# Side chains at an antibody interface with rubredoxin

The target is bacterial rubredoxin: MVGLCRLRAYCGLAVDQQIIAMSKTPNAEDLGGKWICIVCAFVYDPVEGDPDSGIEPGTPFADIPDDWECPDCGVTKDDFEPMD

The starting antibody Fv, with its heavy (HC) and light (LC) chains each numbered sequentially, is: VH: EVQLVQSGAEVKKPGSSVKVSCKASGGSFRDSVISWVRQAPGQGLEWMGGIFLLLDMINYAQKFQGRVTITADESTSTAYMELSSLRSEDTAVYYCARLQLSSLQHRSWGQGTLVTVSS VL: NFMLTQPHSVSESPGKTVTISCTRSSGSFRFLFVYWYQQRPGSAPTTVIYRDDKRPSGVPDRFSGSIDSSSNSASLTISGLKTEDEADYYCQSLENLLDPGVFGGGTKLTVL

The two are predicted to dock like this:
Amino acid sequence: MVGLCRLRAYCGLAVDQQIIAMSKTPNAEDLGGKWICIVCAFVYDPVEGDPDSGIEPGTPFADIPDDWECPDCGVTKDDFEPMD
Amino acid sequence: EVQLVQSGAEVKKPGSSVKVSCKASGGSFRDSVISWVRQAPGQGLEWMGGIFLLLDMINYAQKFQGRVTITADESTSTAYMELSSLRSEDTAVYYCARLQLSSLQHRSWGQGTLVTVSS
Amino acid sequence: NFMLTQPHSVSESPGKTVTISCTRSSGSFRFLFVYWYQQRPGSAPTTVIYRDDKRPSGVPDRFSGSIDSSSNSASLTISGLKTEDEADYYCQSLENLLDPGVFGGGTKLTVL
């Protein structure tokens, strides 16, 4: 019952349109949300990733290796908080 | 262009409380870190605590833990600092300082509020 | 947990350069940001340097900040000194945006 209203076809919305929209433009919430560095205010956006450090677009913050550093100030993941 | 306007000077008796307001204008209030800093006459700056509004996180200096309460009212873009059990040593100018995360990466300061505690 | 030590006072002539130091008693500045504030008599502080070496809009480029890891210190350098630069100067170091802000004791700059 809970999942029936998440798709357009179940609640009068076309399933194809919902699925296509989700696959075309994943947002940060779909990927575990944005995270902010509490040292320097850098925002990790999982939609953008951090390609210069080998973190591909679409990578949730939880999936980032523990040796990754904030690109702006060099601190570890321990100094990040979820923004949601 | 971010401005912070604090409430006016107060004279208080020992043992009472004071609540100082800090109204922010310009920019988004919620993406602010607001700190409270005091300066006793002839002395340096002393951090009392702060609130990270975006994350709803508050931290207090250990010296003031239990006597200071920091709050904010987003509908009026106003932060508050309340200091209880006042003593003569609490006579100081109290400042709020704001770091806005998205537009300015430096702190703006309020004009200061003189609190005088006298018996 | 740590202290920031500044000289109590410095003085220098107009047109010259002064450097105000801010030395951390323990730990490293590598993971910290340093802020510098100017406070003229009777006025609120204003920010002259943020995040180690950056100037807010309106601060003259003769103000500069730097970090020296080998001496575990930060420095504020003011070149081309003007009489209007006479003020108290405070450093602040933050481990994060919400951590207890540690202030240096302040340095009184006199321009003679």

All structures and outcomes here come from computed predictions, and none is measured.

## The heavy-chain loops and their light-chain neighbours

Variant 1 combines HC Phe52Trp, HC Leu101Val and LC Leu32Pro. HC Phe52 grazes target Ile36 and Ile38, HC Leu101 grazes target Ile36 and Ala41, and LC Leu32 has no lasting contact. Carrying these swaps, the design is predicted to be a stronger binder than the start, and it becomes the running best.

HC Trp52 packs against both isoleucines, while the other two positions behave as before. Elsewhere, HC Met57 replaces HC Leu55 against target Glu81, and HC Leu104 meets target Cys40. The larger indole ring plausibly covers the hydrophobic isoleucines better, although the gain cannot be assigned to one swap.

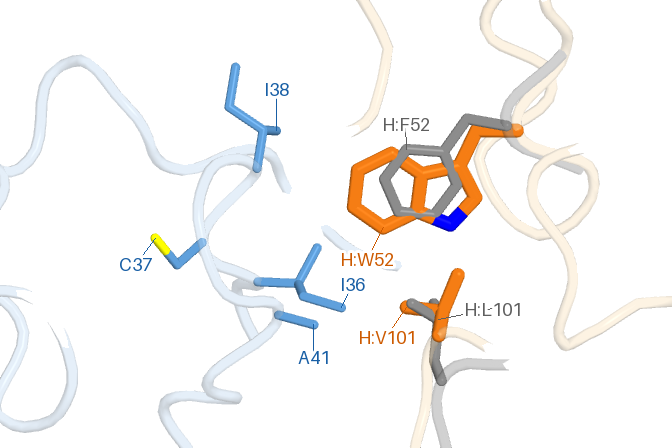
HC Phe52Trp and Leu101Val beside target Ile36, Ile38 and Ala41, with old side chains gray, new ones orange and target residues blue. Only one of the repeated predictions is pictured each time, with dashes for its possible hydrogen bonds; the description keeps to bonds found in a majority of the models.

Variant 2 pairs HC Leu55Lys with LC Phe31Ile. HC Leu55 rests on target Ile36 and Met83, and LC Phe31 brushes target Cys73. The pair is expected to impair binding severely. No reliable bound arrangement emerges, so the new contacts are unknown. Placing a charge against two nonpolar side chains may be costly, but the LC swap could also contribute.

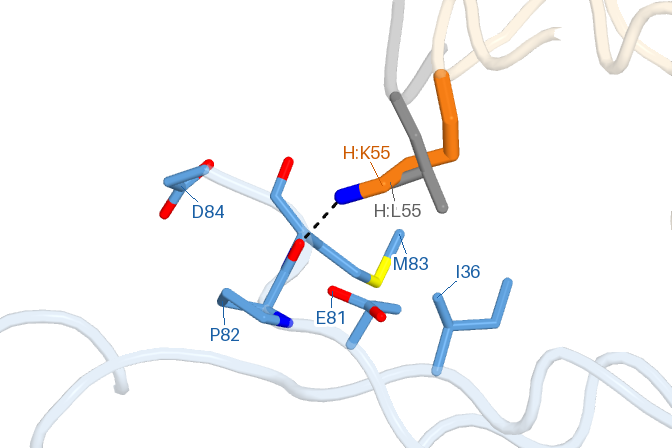
HC Leu55Lys beside target Ile36, Glu81 and Met83.

Variant 3 makes LC Phe31Met and LC Leu97Tyr. LC Phe31 has only its faint contact with target Cys73, whereas LC Leu97, in CDR-L3, lies against target Ile38, Val39 and Ala41 and shares a backbone hydrogen bond with Ile38. Our model estimates that these swaps diminish binding. It cannot place the antibody with confidence. One possibility is that tyrosine's rigid ring fits poorly where leucine sits.

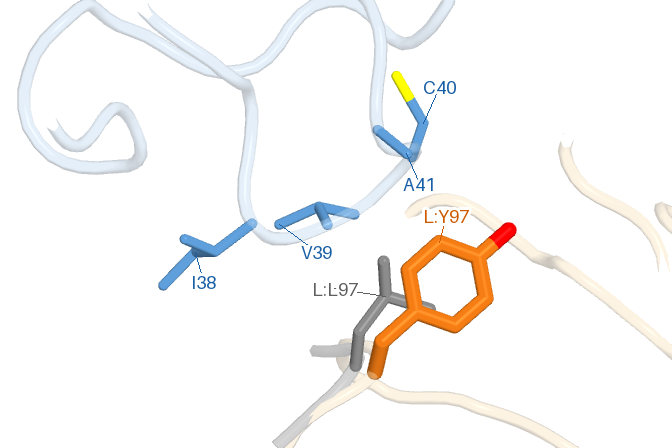
LC Leu97Tyr beside target Ile38, Val39, Cys40 and Ala41.

Variant 4 brings together HC Val101Leu, HC Leu104Phe and LC Pro32Ala. In CDR-H3, Val101 lightly touches target Ile36 and Ala41, and Leu104 sits against target Cys40 and Ala41. LC Pro32 makes no consistent contact. With these swaps, the design is predicted to be a much weaker binder than the running best.

Its position on the target is uncertain. Since HC Leu101 is accommodated in the starting design, suspicion falls more on the bulk of HC Phe104 or the loss of proline's backbone restraint, though neither is tested alone.

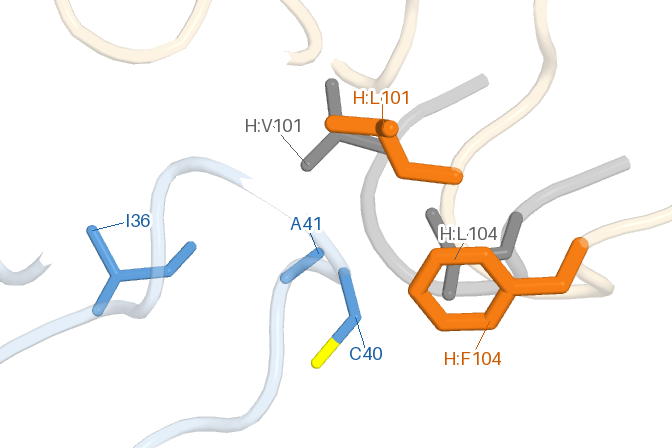
HC Leu104Phe and Val101Leu beside target Ile36, Cys40 and Ala41.

## CDR-L3 and the surrounding loops

Variant 5 has the single swap LC Leu94Gly, at a CDR-L3 residue with no stable contact to rubredoxin. The swap is predicted to improve binding, and it joins those of variant 1 in the running best.

Glycine makes no stable contact either, but HC Leu55 regains target Glu81 and LC Phe33 loosens from target Val39. The effect seems indirect. Glycine permits backbone angles that leucine disfavors and may let the loop settle differently, but the contacts do not establish a cause.

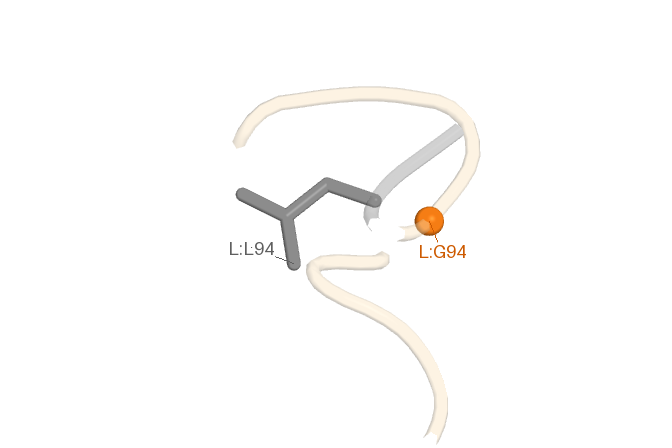
LC Leu94Gly, with no target residue near enough to be drawn.

Variant 6 combines HC Met57His and LC Leu97Lys. HC Met57 leans on target Glu81, while LC Leu97 packs against target Ile38 and Ala41 and holds its backbone bond to Ile38. Our model estimates that the pair sharply diminishes binding, and it finds no dependable placement for the antibody. Both swaps make a nonpolar contact residue more polar, which could undermine packing at either site.

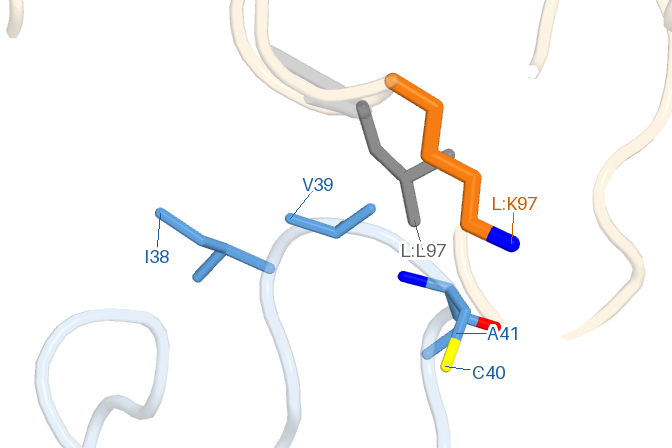
LC Leu97Lys beside target Ile38, Val39, Cys40 and Ala41.

Variant 7 makes HC Val101Lys and LC Arg30Pro. HC Val101 skims target Ile36 and Ala41, and LC Arg30 lies against target Val39 and forms a salt bridge with target Asp79. Carrying both swaps, the design is expected to be a weaker binder than the running best.

The antibody shifts on the target. HC Lys101 packs against target Ile36, Ala41 and Val43, LC Phe33 meets target Val39 and Cys73, and LC Arg51 hydrogen-bonds to the backbone of target Asp72. However, LC Pro30 keeps neither of arginine's contacts, and LC Leu97 leaves target Ala41. The new contacts may not repay these losses and the cost of partly burying a lysine.

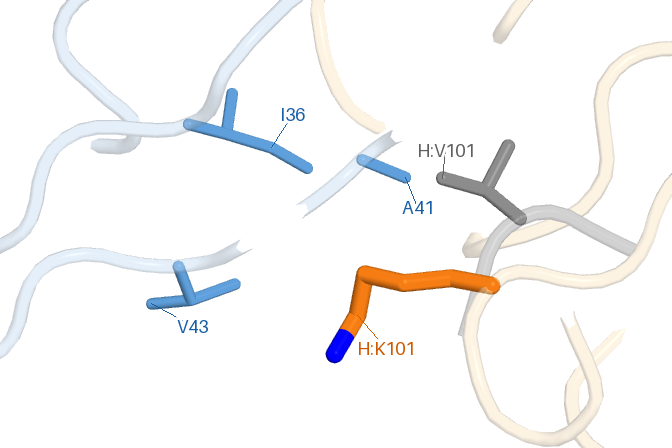
HC Val101Lys beside target Ile36, Ala41 and Val43.

## CDR-H2 and the target's strands

Variant 8 introduces HC Leu54Trp, HC Leu55Trp and LC Leu97Val. HC Leu54 just reaches target Met83, HC Leu55 rests on target Ile36 and Glu81, and LC Leu97 engages target Ile38 and Ala41. Together the swaps are predicted to impair binding greatly.

HC Trp54 still only grazes Met83, while HC Trp55 adds target Pro82 and Met83 to leucine's contacts. LC Val97 packs against target Cys40, and its backbone bond moves from target Ile38 to Val39. LC Phe33 gains Val39, but HC Met57 loses Glu81, and LC Arg30 loses Val39 and its salt bridge. Extra bulk on one side and a displaced hydrogen bond on the other may disturb the overall fit.

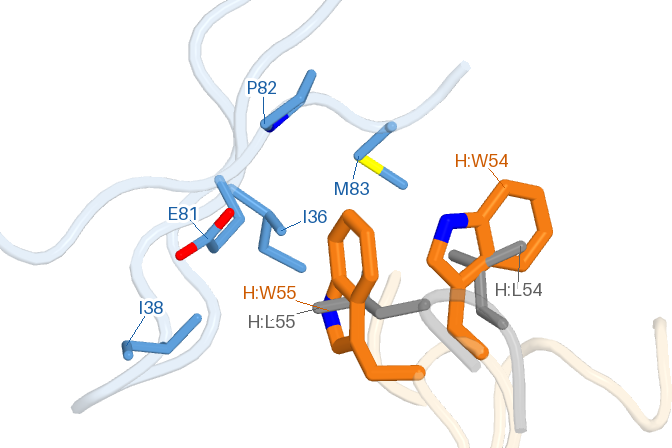
HC Leu55Trp and Leu54Trp beside target Ile36, Glu81, Pro82 and Met83.

Variant 9 makes HC Leu55Phe alone, replacing the leucine that lies on target Ile36 and Glu81. Our model estimates that this swap greatly diminishes binding.

Phenylalanine touches the same residues, yet across the interface LC Arg30 loses target Val39 and Asp79, while LC Phe33 settles against target Val39 and Cys40. Both variants with an aromatic ring at HC 55 lose that salt bridge, suggesting that bulk here changes how the whole antibody sits.

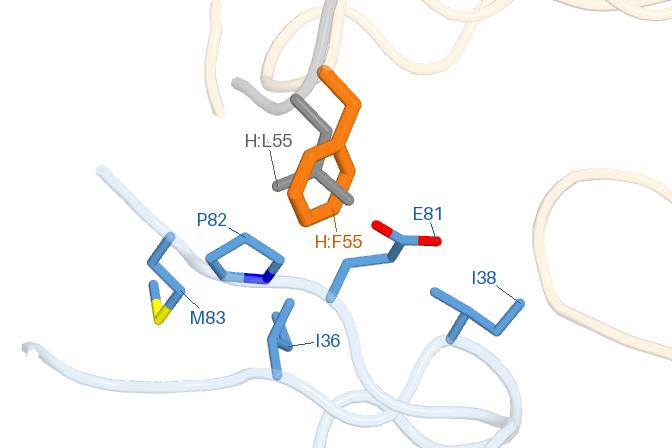
HC Leu55Phe beside target Ile36, Ile38 and Glu81.

## The light chain and the loop around target Val39

Variant 10 isolates LC Leu97Tyr. The leucine packs against target Ile38 and Ala41, with its backbone bonded to Ile38. Carrying tyrosine, the design is modelled as a weaker binder than the running best.

The hydrogen bond survives, but the side chain leaves Ile38 and lies over target Val39, Cys40 and Ala41, while HC Leu104 loses Ala41. The ring may compete with CDR-H3 for the same small surface.

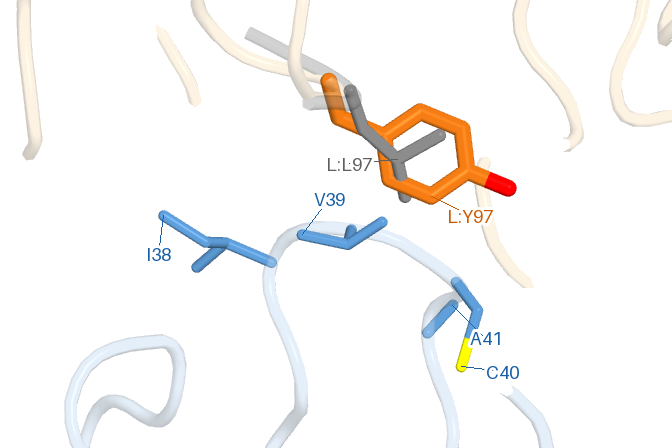
LC Leu97Tyr beside target Ile38, Val39, Cys40 and Ala41.

Variant 11 makes LC Asn96Leu, where asparagine sits against target Ile38 and Val39. This swap is expected to impair binding severely.

Leucine keeps both contacts, but LC Arg30 loses target Val39 and the salt bridge to Asp79. Although leucine looks well matched to two hydrophobic partners, asparagine's flat, polar amide may help organize the neighbouring antibody loops.

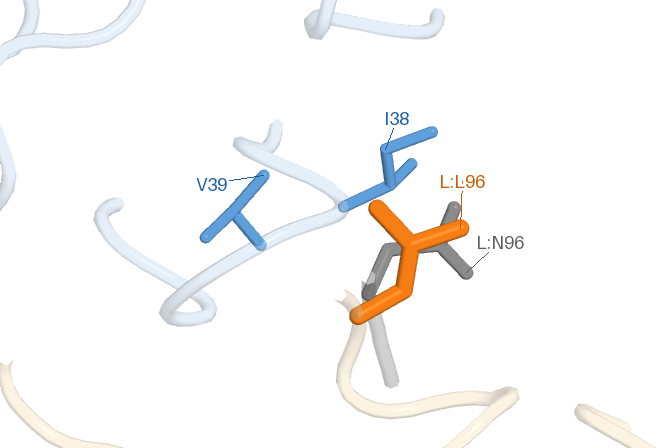
LC Asn96Leu beside target Ile38 and Val39.

Variant 12 pairs LC Arg30Thr with LC Leu97Phe. The arginine contacts target Val39 and Asp79, and the leucine contacts target Ile38 and Ala41. Our model estimates that the pair diminishes binding.

LC Phe97 keeps the backbone bond and spreads across target Ile38 through Ala41. LC Phe31 gains target Val75 and LC Phe33 gains target Cys40, but LC Thr30 has no lasting contact. The lost salt bridge may outweigh the wider packing, or a ring at LC 97 may again fit poorly.

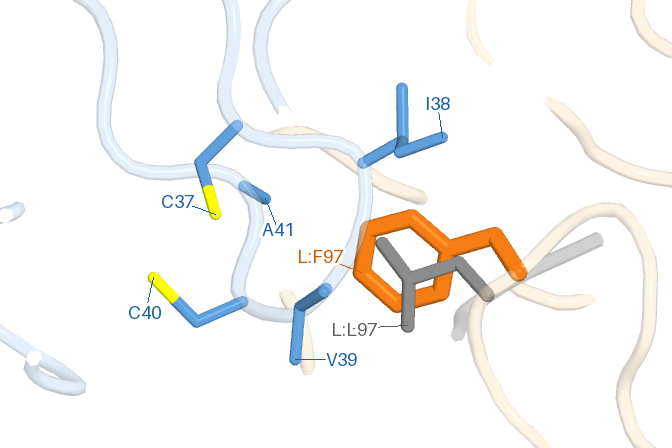
LC Leu97Phe beside target Ile38, Val39, Cys40 and Ala41.

Variant 13 changes CDR-L1 with LC Phe31Lys and LC Phe33Gln. In the running best, LC Phe31 has no persistent contact and LC Phe33 only brushes target Val39. With these swaps, the design is predicted to be a stronger binder, and it becomes the new running best.

LC Lys31 lightly touches Val39, and LC Gln33 hydrogen-bonds to that residue's backbone. Polar side chains may suit this edge of the interface better than two underused rings, but the swaps' separate contributions are unknown.

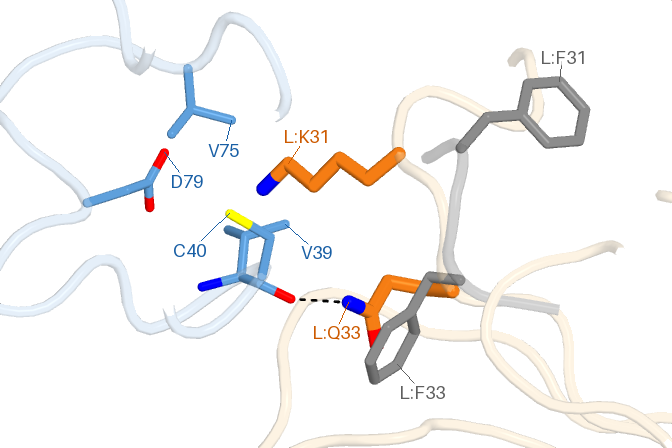
LC Phe31Lys and Phe33Gln beside target Val39, Cys40, Val75 and Asp79.

## Contacts with target Ile38 and Val39

Variant 14 combines HC Ile58Thr, HC Gln105Leu and LC Asn96Ser. Neither HC residue contacts rubredoxin consistently, while LC Asn96 lies against target Ile38 and Val39. The combination is predicted to impair binding. The HC positions stay disengaged, and LC Ser96 keeps only Ile38. Serine may be too short to reach Val39, though indirect effects of the HC swaps remain possible.

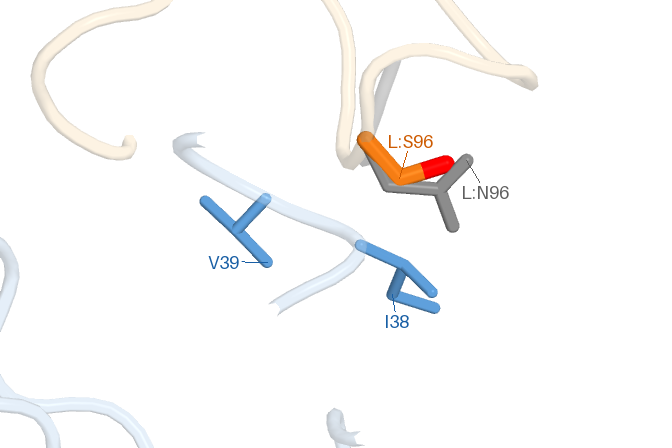
LC Asn96Ser beside target Ile38 and Val39.

Variant 15 makes LC Asn96Thr alone, at the same contact with target Ile38 and Val39. Our model estimates that this swap diminishes binding. Like serine, threonine retains Ile38 and loses Val39. Because leucine reaches both and still fares badly, the position seems to need asparagine's combination of reach, shape and polarity.

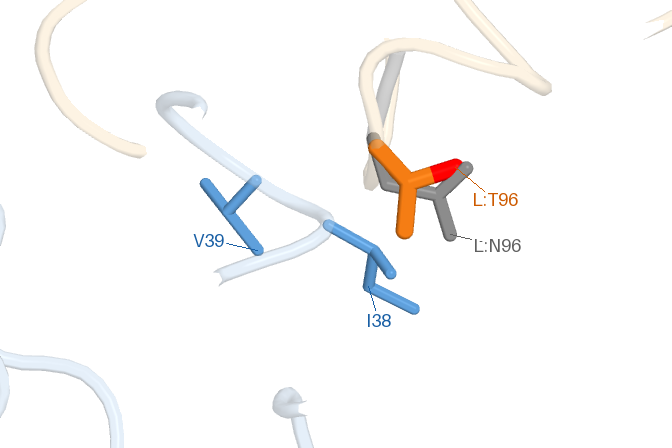
LC Asn96Thr beside target Ile38 and Val39.

Variant 16 makes HC Trp52Leu in CDR-H2, where the indole rests on target Ile38. Carrying leucine, the design is expected to be a far weaker binder than the running best.

HC Leu52 scarcely reaches Ile38, and HC Met57 loses target Glu81. This single swap suggests that hydrophobicity alone is insufficient: the broad ring likely both covers Ile38 and supports the rest of the loop.

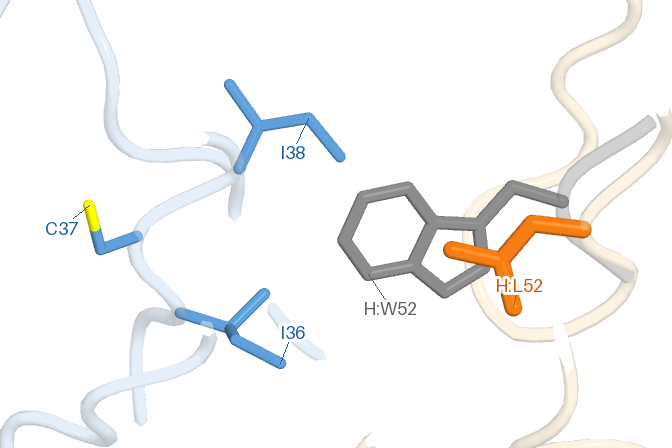
HC Trp52Leu beside target Ile36, Cys37 and Ile38.

Variant 17 makes LC Gln33Val, replacing the side chain that hydrogen-bonds to the backbone of target Val39. The swap makes little or no difference to predicted binding, so the running best keeps glutamine.

Valine only grazes Val39, and its side chain cannot form the bond. That bond therefore seems dispensable, and the gain in variant 13 may owe more to removing the phenylalanines or adding LC Lys31.

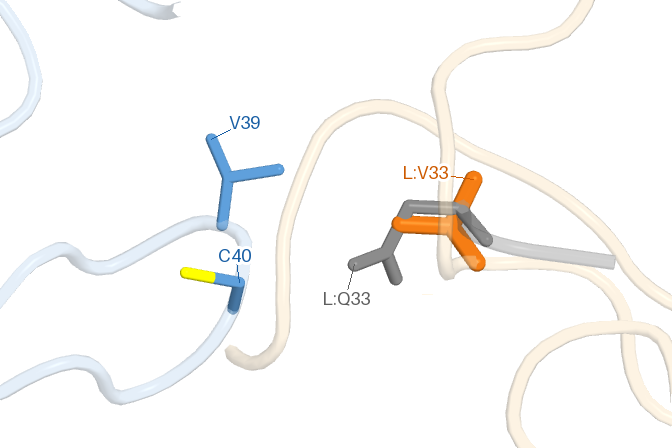
LC Gln33Val beside target Val39 and Cys40.

## The whole interface

The best design overall is variant 13: VH: EVQLVQSGAEVKKPGSSVKVSCKASGGSFRDSVISWVRQAPGQGLEWMGGIWLLLDMINYAQKFQGRVTITADESTSTAYMELSSLRSEDTAVYYCARLQVSSLQHRSWGQGTLVTVSS VL: NFMLTQPHSVSESPGKTVTISCTRSSGSFRKPQVYWYQQRPGSAPTTVIYRDDKRPSGVPDRFSGSIDSSSNSASLTISGLKTEDEADYYCQSGENLLDPGVFGGGTKLTVL

It carries HC Phe52Trp and Leu101Val, with LC Phe31Lys, Leu32Pro, Phe33Gln and Leu94Gly. Its interface is modelled with confidence, and it is predicted to bind far better than the start.

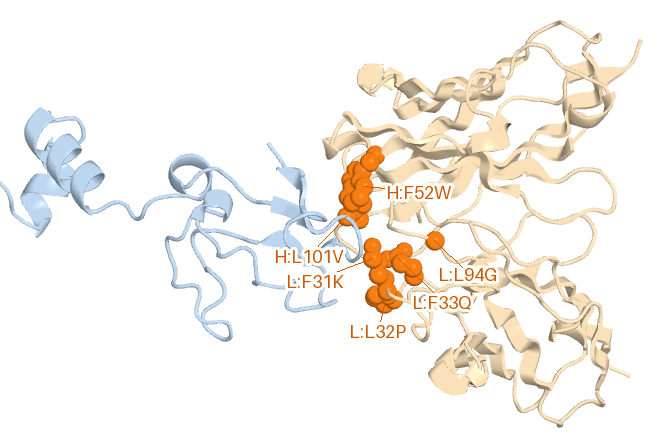
The whole final complex, with the target pale blue, the binder pale orange and side chains that differ from the start as orange spheres.

The predictions favor a binder that fits closely over rubredoxin's hydrophobic Ile36, Ile38, Val39 and Ala41 and extends to Glu81. On the heavy chain, they favor a large aromatic ring at 52 against Ile38, leucine at 55 against Ile36 and Glu81, and, less certainly, methionine at 57 beside Glu81. On the light chain, they favor asparagine at 96 across Ile38 and Val39, and leucine at 97, touching Ala41 with its backbone bonded to Ile38. Glycine is preferred to leucine at LC 94, while LC 33 accepts glutamine or valine.

The predictions disfavor aromatic rings at HC 55 and LC 97, shrinking HC Trp52 to leucine, and every replacement tried for LC Asn96. Lysine at HC 55, HC 101 or LC 97 also looks unfavorable, though each is tested only alongside another swap. Keeping LC Arg30 seems prudent, since several variants predicted to bind more weakly lose its salt bridge to target Asp79, although that bridge is not among the final design's main contacts.